Engineer: The target is a DUF5655 domain-containing protein from Corynebacterium.

Target sequence: MNNRDDVLEYFGARDAELALYDAFESAVLERWPDTRITVHRTQVSFYNRYLFAVASLPYRRMNGWPEHCLVITFGVTDQLTSPRIAVATEPYPRRWTHHVVVSRPEEIDDELMGWVGQAWTFSMEK

Starting binder: GFFFFEAAFFFAAAWIMEERGFPEELHDKWYDALEDILEIKEEALEEEDEDDDDDFTEEQYARFFQKLKRRFRKLLDEYKEKNRQ

Computed backbone of the complex, before any changes:
Amino acid sequence: MNNRDDVLEYFGARDAELALYDAFESAVLERWPDTRITVHRTQVSFYNRYLFAVASLPYRRMNGWPEHCLVITFGVTDQLTSPRIAVATEPYPRRWTHHVVVSRPEEIDDELMGWVGQAWTFSMEK
Amino acid sequence: GFFFFEAAFFFAAAWIMEERGFPEELHDKWYDALEDILEIKEEALEEEDEDDDDDFTEEQYARFFQKLKRRFRKLLDEYKEKNRQ
């Protein structure tokens, strides 16, 4: 599957954000090699049976977020609490999305990937 | 505007498909419809609000979500009609 051209087009000249994306993509594929990845106009989506995670460029620079960052979004059945979770929303009853802002590759760590793993398991085992 | 909530709408669309047993052959069409709706909304917001006031209002959020639900029902109805023939 030739997703690379689409990923490069999505990020354009945003080399810092692309490096963050590559770190996240690698962390996902290392853990779940069969993950389907689809590049949309507004996000990069990660699927097993269903959508379990999203990587996206932030639109709003004025929320105090780092100038060069990537938003990792994952969905689970409960609201998680952490200073690293910038936004949590409930767009469907008892279905919570959590949005984590990362600005350094080392922030793609076991904690974040543990949360993504919960979303992966929920999406796979429904 | 609501770009950090676009992922929430994608998850809502996925969860609706899962809960309702939406046929897998329609998943891509559903995501295409979602992108079309989001693009139209983004263009409208840019025309009305150029900077700090591009936050998603509760009313805009609710209206967008209702459009998403209507599009979902339309796709499902078209699928059911096609398979009855």

Analyst: Every structure, gain, loss and neutral effect discussed here is a computational estimate, not a measurement.

Engineer: I claim that swapping F4H/D54Y into the binder improves on the start. Agree or disagree?

Analyst: Disagree; predicted binding is about equal. Binder F4 rests against target V87, whereas histidine only grazes target Y59 and R60. The new tyrosine also just brushes R60. Neither ring finds a firm seat, and the start remains the baseline.

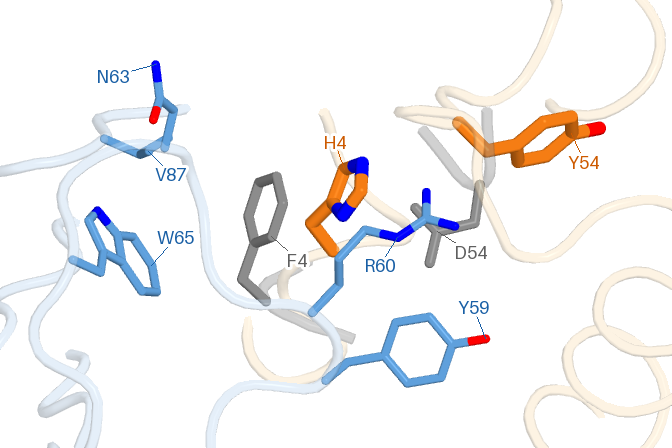
F4H/D54Y near target Y59, R60 and V87, with old side chains gray, new ones orange and target residues blue. Throughout, dashed lines are the polar contacts of just the one model drawn; the description keeps to bonds found in a majority of the models.

Engineer: Is A8D/E18R expected to keep, gain or lose binding?

Analyst: Likely to gain. Both sit in helix 1. Alanine 8 only touches target P91; aspartate keeps that contact and hydrogen-bonds to target T89, T97 and H99. Arginine 18 gives up glutamate's salt bridge to target K126, but stays against Y50 and reaches the target backbone at F122 and E125. Either set of new hydrogen bonds could explain the gain. The pair enters the baseline.

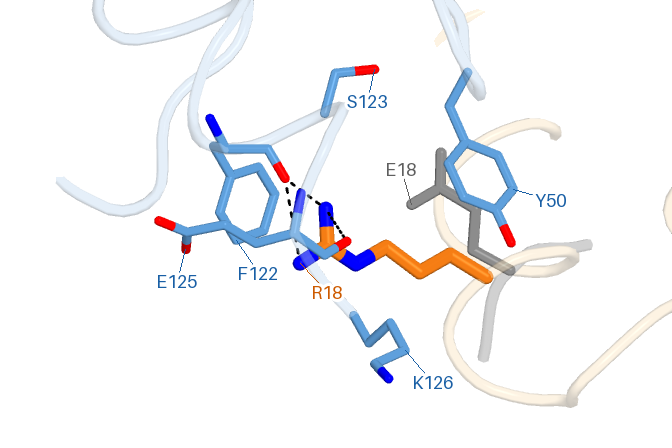
E18R beside target Y50, F122, E125 and K126.

Engineer: Does F10T/D28W make this a better binder?

Analyst: No, it's predicted to be no different. Threonine replaces a ring lying against target H40 and Q43 with a hydrogen bond to Q43. In helix 2, tryptophan trades a salt bridge with target R36 for packing against it. These exchanges may roughly cancel.

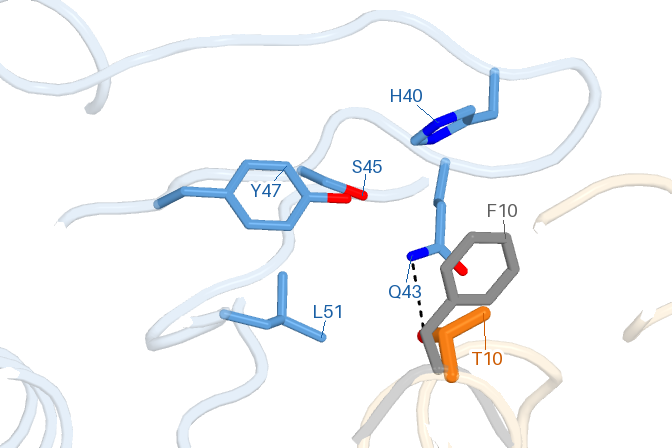
F10T near target H40 and Q43.

Engineer: Would E19D/Y31E/E39N be worth keeping?

Analyst: Not especially; computed binding barely changes. Binder D19 hydrogen-bonds to target Y92 but loses glutamate's salt bridge to R95. Binder E31 adds hydrogen bonds to target H40 and Y47, and binder N39 to target R41. Polar contacts disappear elsewhere, perhaps offsetting these.

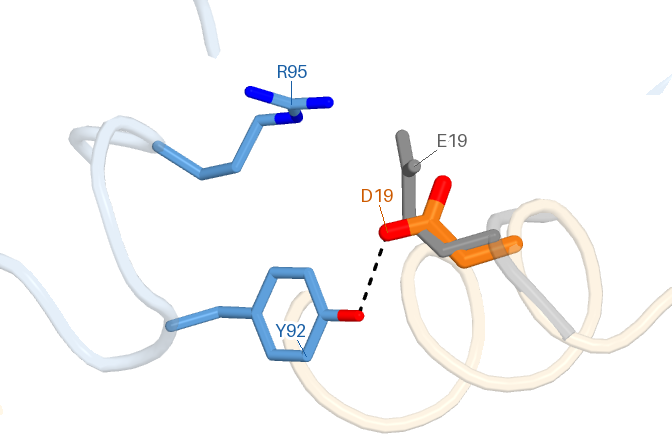
E19D beside target Y92 and R95.

Engineer: Suppose I claim D55A/K80E beats the baseline.

Analyst: I disagree; the prediction is about level. Alanine removes a binder loop's salt bridge to target R60, which appears dispensable here. Position 80, in helix 3, has no lasting contact with either charge.

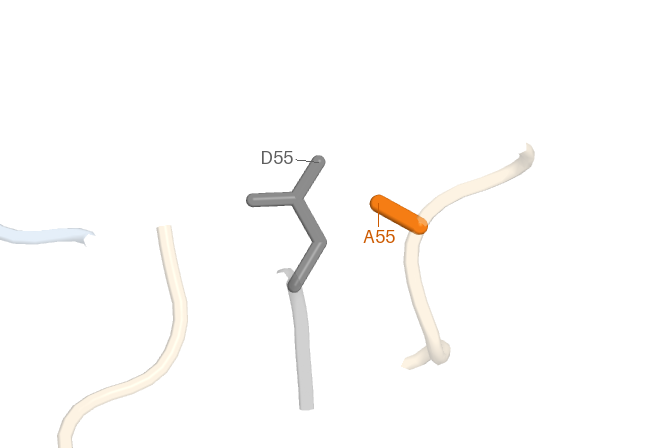
D55A, with the old binder overlaid on the new pose and no target residue close enough to draw.

Engineer: What should I expect from F5T/D53N?

Analyst: A predicted gain. In the opening loop, F5 lies against target W65, V71 and H99; the smaller threonine touches Y59 and H99. Binder F4 now settles against target T89 and P91, and binder M17 against target Y50. Position 53 stays off the target. Less bulk may let the loop seat better, though neither swap is isolated. Both are carried forward.

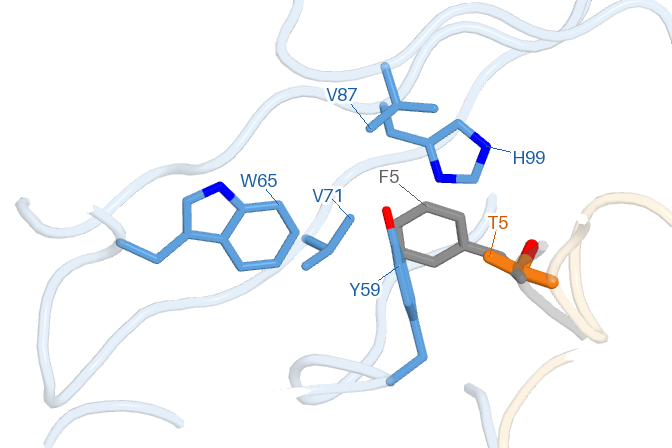
F5T among target Y59, W65, V71 and H99.

Engineer: Does F4L/F10I improve the binder?

Analyst: No, it's modelled as worse. Leucine still meets target T89 and P91, while isoleucine keeps Q43 and exchanges H40 for L51. Binder Y61 and F65 lose their contacts with target P91 and Y92. Branched side chains may fit less well than flat rings, but I can't separate the swaps.

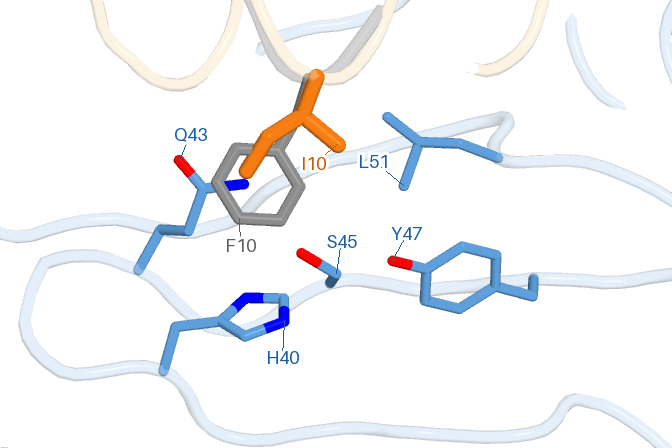
F10I near target H40, Q43 and L51.

Engineer: If we adopt F2P/T5L/D54E, is it worth keeping?

Analyst: No, predicted binding declines. Proline loses F2's contact with target T89, and leucine keeps target H99 but loses Y59. Position 54 touches Y59 either way. Binder A7 also loses a backbone hydrogen bond to target Q43, suggesting that the binder's N-terminal end sits less snugly.

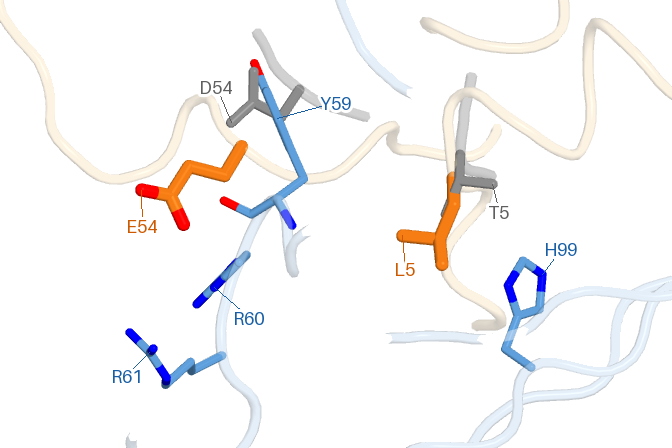
D54E and T5L around target Y59, R60 and H99.

Engineer: My claim is that G1E/E6D binds better than the baseline. Agreed?

Analyst: No, it's predicted to bind worse. Glycine 1 only grazes target R60, and glutamate there finds no partner. The shorter acid at 6 still touches and hydrogen-bonds to target T42. Packing against target Y50, R41 and Y92 is lost elsewhere, but the local contacts don't explain the decline.

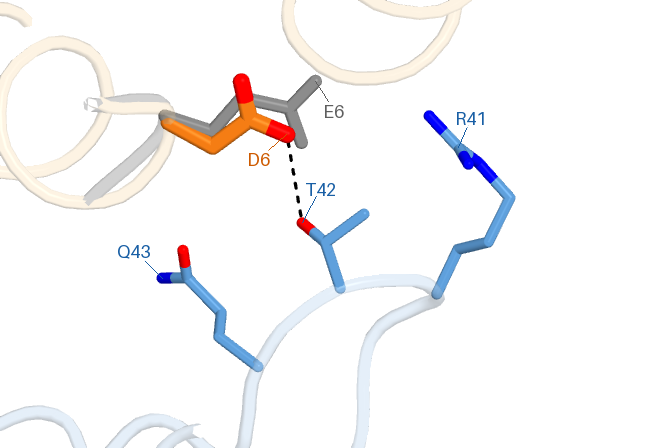
E6D beside target R41, T42 and Q43.

Engineer: Would T5S/I16L/E19D keep, gain or lose binding?

Analyst: It's expected to gain. Serine keeps target Y59 and lets go of H99, while leucine rests against target Y92 as isoleucine does. Aspartate 19 adds a hydrogen bond to Y92 and, this time, retains the salt bridge to target R95. Binder W15 also gains contact with target F122. Aspartate's shorter reach may suit this spot, though E19D appeared in a neutral step too. All three join the baseline.

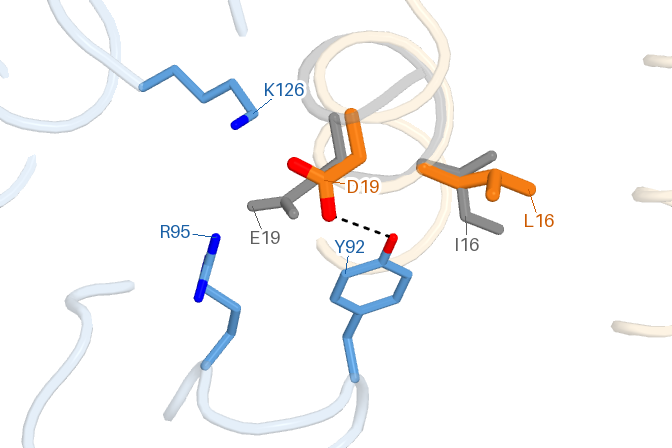
E19D and I16L near target Y92 and R95.

Engineer: Does F3I/E6W make a better binder?

Analyst: No, a worse one by prediction. Isoleucine mostly loses F3's contact with target R60. Tryptophan lies against target T42 and Y59, but sacrifices glutamate's hydrogen bond to T42 and salt bridge to R41. Binder F4 moves from target T89 and P91 toward M62, W65 and V87, so the added bulk may be displacing the loop.

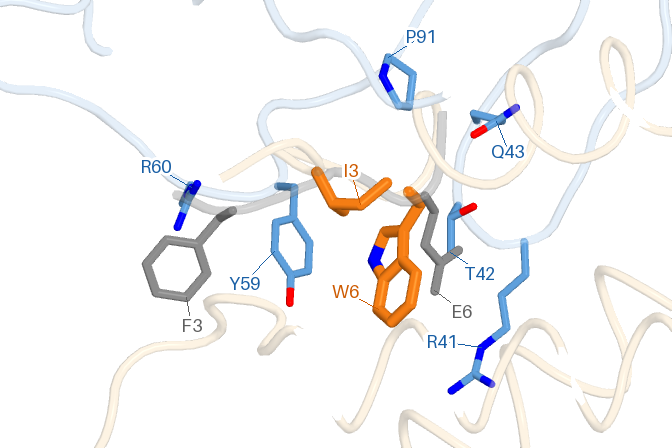
E6W and F3I around target R41, T42, Y59 and R60.

Engineer: Would E6P/F10Y/A14S/Y31E be worth adopting?

Analyst: Yes, computed binding improves. Proline also gives up glutamate's polar bonds and touches target T42 and Y59, but it is compact and often suits the start of a helix. Tyrosine 10 preserves the ring contact with target H40 and Q43. Where alanine 14 hardly reaches the target, serine hydrogen-bonds to the backbone of L51. Glutamate 31 trades contact with target Y47 for a hydrogen bond to H40. The credit belongs to the group, which enters the baseline.

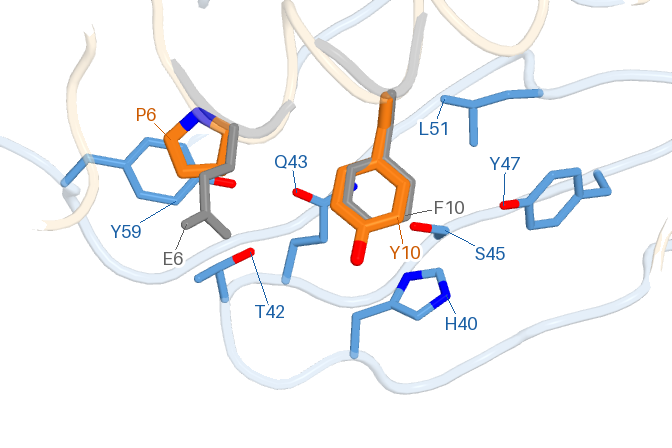
F10Y and E6P near target H40, T42, Q43 and Y59.

Engineer: I claim D8Q/F11I/D19E/Y61W outperforms the baseline. Do you agree?

Analyst: No, predicted binding is far worse. Binder F11 fills a broad site spanning target L51 through V54, T73 through G75, and T97; isoleucine reaches only T73, F74 and T97. Glutamine 8 keeps the hydrogen bond to target T89 but loses those to T97 and H99. Tryptophan 61 cannot repeat tyrosine's hydrogen bond to the target P91 backbone, while position 19 keeps its partners. I suspect the underfilled site and broken bonds together.

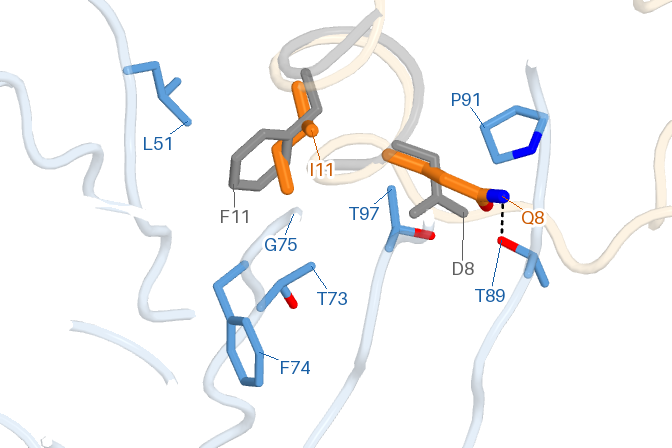
F11I and D8Q among target L51, T73, F74, T89 and T97.

Engineer: Which way is F3L/E42V/E43D/D54L expected to go?

Analyst: It's likely to keep its binding. Binder positions 42 and 54 lose salt bridges to target R41, but binder D43 and E39 form replacements. Valine 42 rests against R41, leucine 54 meets target Y59, and leucine 3 leaves target R60. R41 seems able to change acidic partners.

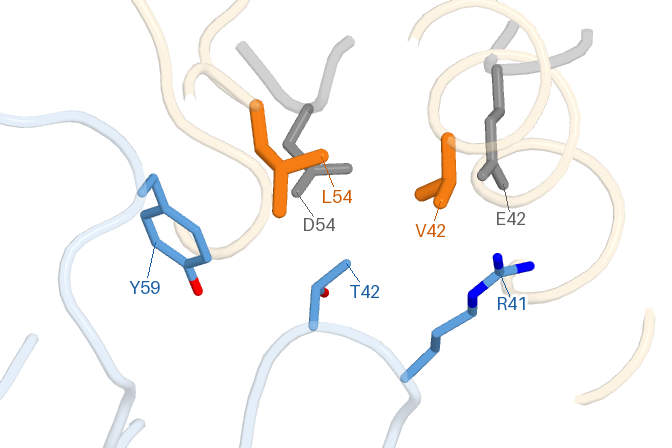
D54L and E42V near target R41 and Y59.

Engineer: Does E39N/E43D strengthen binding?

Analyst: No, it's modelled as far weaker. Neither original helix 2 glutamate holds the target; asparagine grazes target R41 and aspartate forms a salt bridge with it. Farther away, binder F4 leaves target T89 and P91. Each swap has appeared in a neutral step, and the local contacts don't account for so large a drop.

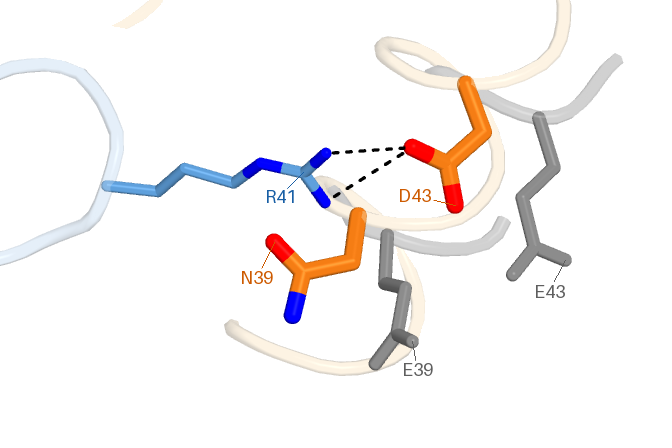
E43D and E39N near target R41, with the old binder overlaid on the new pose.

Engineer: Would F3L/R18Q earn its place?

Analyst: Not especially; predicted binding hardly moves. Leucine again loses contact with target R60. Glutamine no longer lies against target F122, but keeps Y50 and the hydrogen bonds to the F122 and E125 backbone. A positive charge at 18 seems unnecessary.

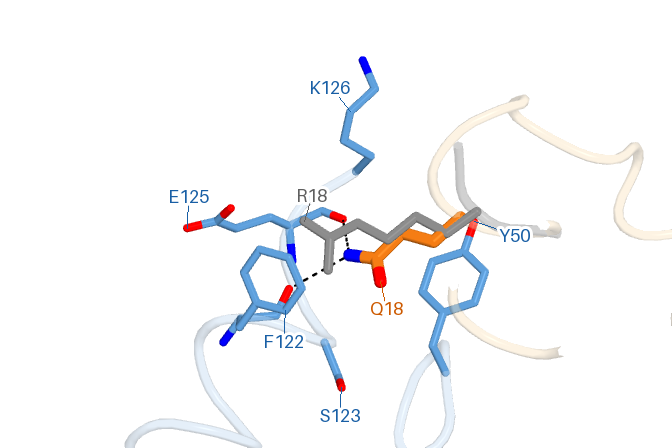
R18Q beside target Y50, F122 and E125.

Engineer: Agree or disagree: R18Q/D55V binds better than the baseline.

Analyst: Disagree; they're computed to be about equal. Glutamine keeps target Y50 and the F122 backbone bond, though not the one to E125. Valine replaces the salt bridge to target R60 with packing against Y59 and R60. Both positions appear to tolerate losing their charge.

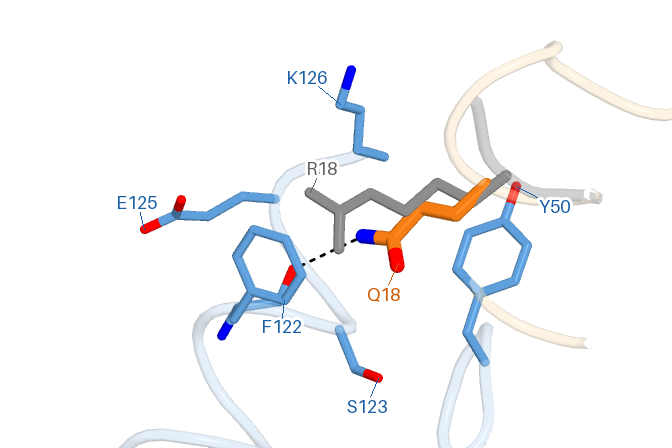
R18Q near target Y50, F122 and E125.

Engineer: Is Y10F/W15E/E35P/Y61D likely to keep, gain or lose binding?

Analyst: It's predicted to lose, and the binder sits differently. Glutamate 15 forms salt bridges to target R95 and K126, but abandons tryptophan's contacts with G75, P91, T97 and F122. Aspartate 61 leaves target P91. Phenylalanine 10 keeps its partners, while proline 35 loses a faint touch on target H40 and may strain helix 2. Charge pairing probably cannot replace the lost aromatic surface.

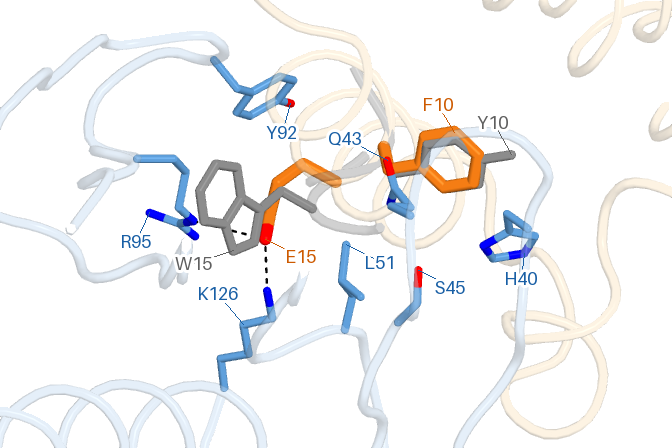
W15E and Y10F near target H40, Q43, Y92, R95 and K126.

Engineer: Does F4Q/D8T give a better binder?

Analyst: No, a far worse one in the predictions. Glutamine leaves phenylalanine's seat on target T89 and P91 and only brushes Y59. Threonine still hydrogen-bonds to target T97 and H99, but loses T89 and the negative charge. Both swaps loosen the same patch, which may explain the size of the loss.

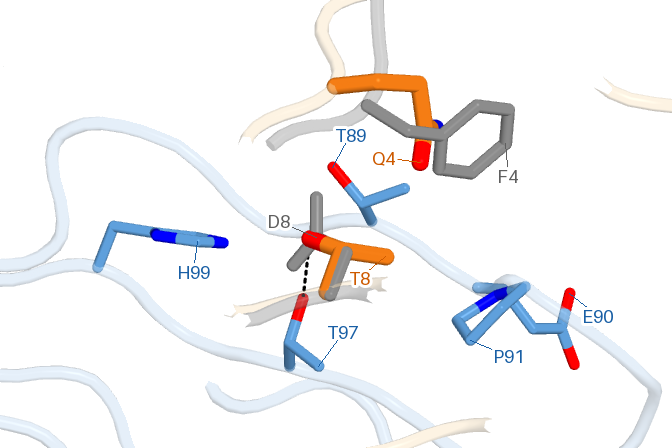
D8T and F4Q around target T89, P91, T97 and H99.

Engineer: Which design comes out best overall?

Analyst: The baseline carrying F5S/E6P/A8D/F10Y/A14S/I16L/E18R/E19D/Y31E/D53N. It has a confidently modelled interface and is predicted to bind far better than the start.

Final binder: GFFFSPADFYFAASWLMRDRGFPEELHDKWEDALEDILEIKEEALEEEDEDDNDDFTEEQYARFFQKLKRRFRKLLDEYKEKNRQ

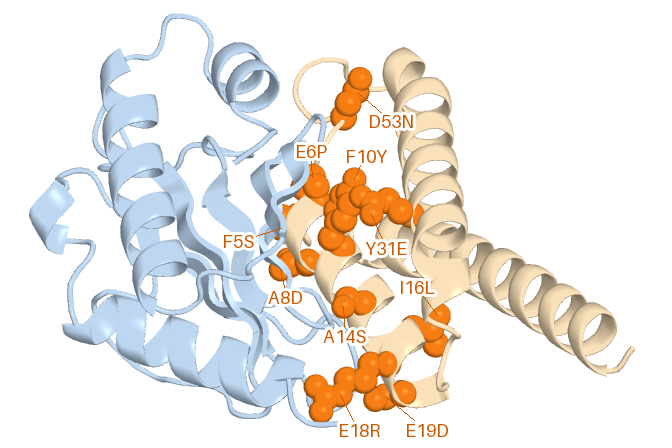
The final complex, with the target pale blue, the binder pale orange and side chains that differ from the start as orange spheres.

Engineer: What does this target want from a binder?

Analyst: The predictions favor an interface carried by helix 1, although swaps came in groups, so individual preferences are inferences. Large aromatics form its center: binder F11 against the target strands around A53 and F74, and binder W15 between target P91, Y92 and F122. Binder F4 and Y61 add rings against target P91.

Around them, the predictions favor short polar side chains: aspartate at 8 for target T89, T97 and H99, serine at 14 for the target L51 backbone, and aspartate at 19 for target Y92 and R95. Position 18 takes arginine or glutamine to reach the target F122 backbone. Serine at 5, proline at 6 and tyrosine at 10 also belong to improving steps.

They argue against shrinking the rings at 11 and 15, replacing D8, adding bulk at 5 or 6, or unseating F4 from target T89 and P91. Salt bridges to target R41 and R60 look dispensable individually, and adding one is no guarantee of better predicted binding.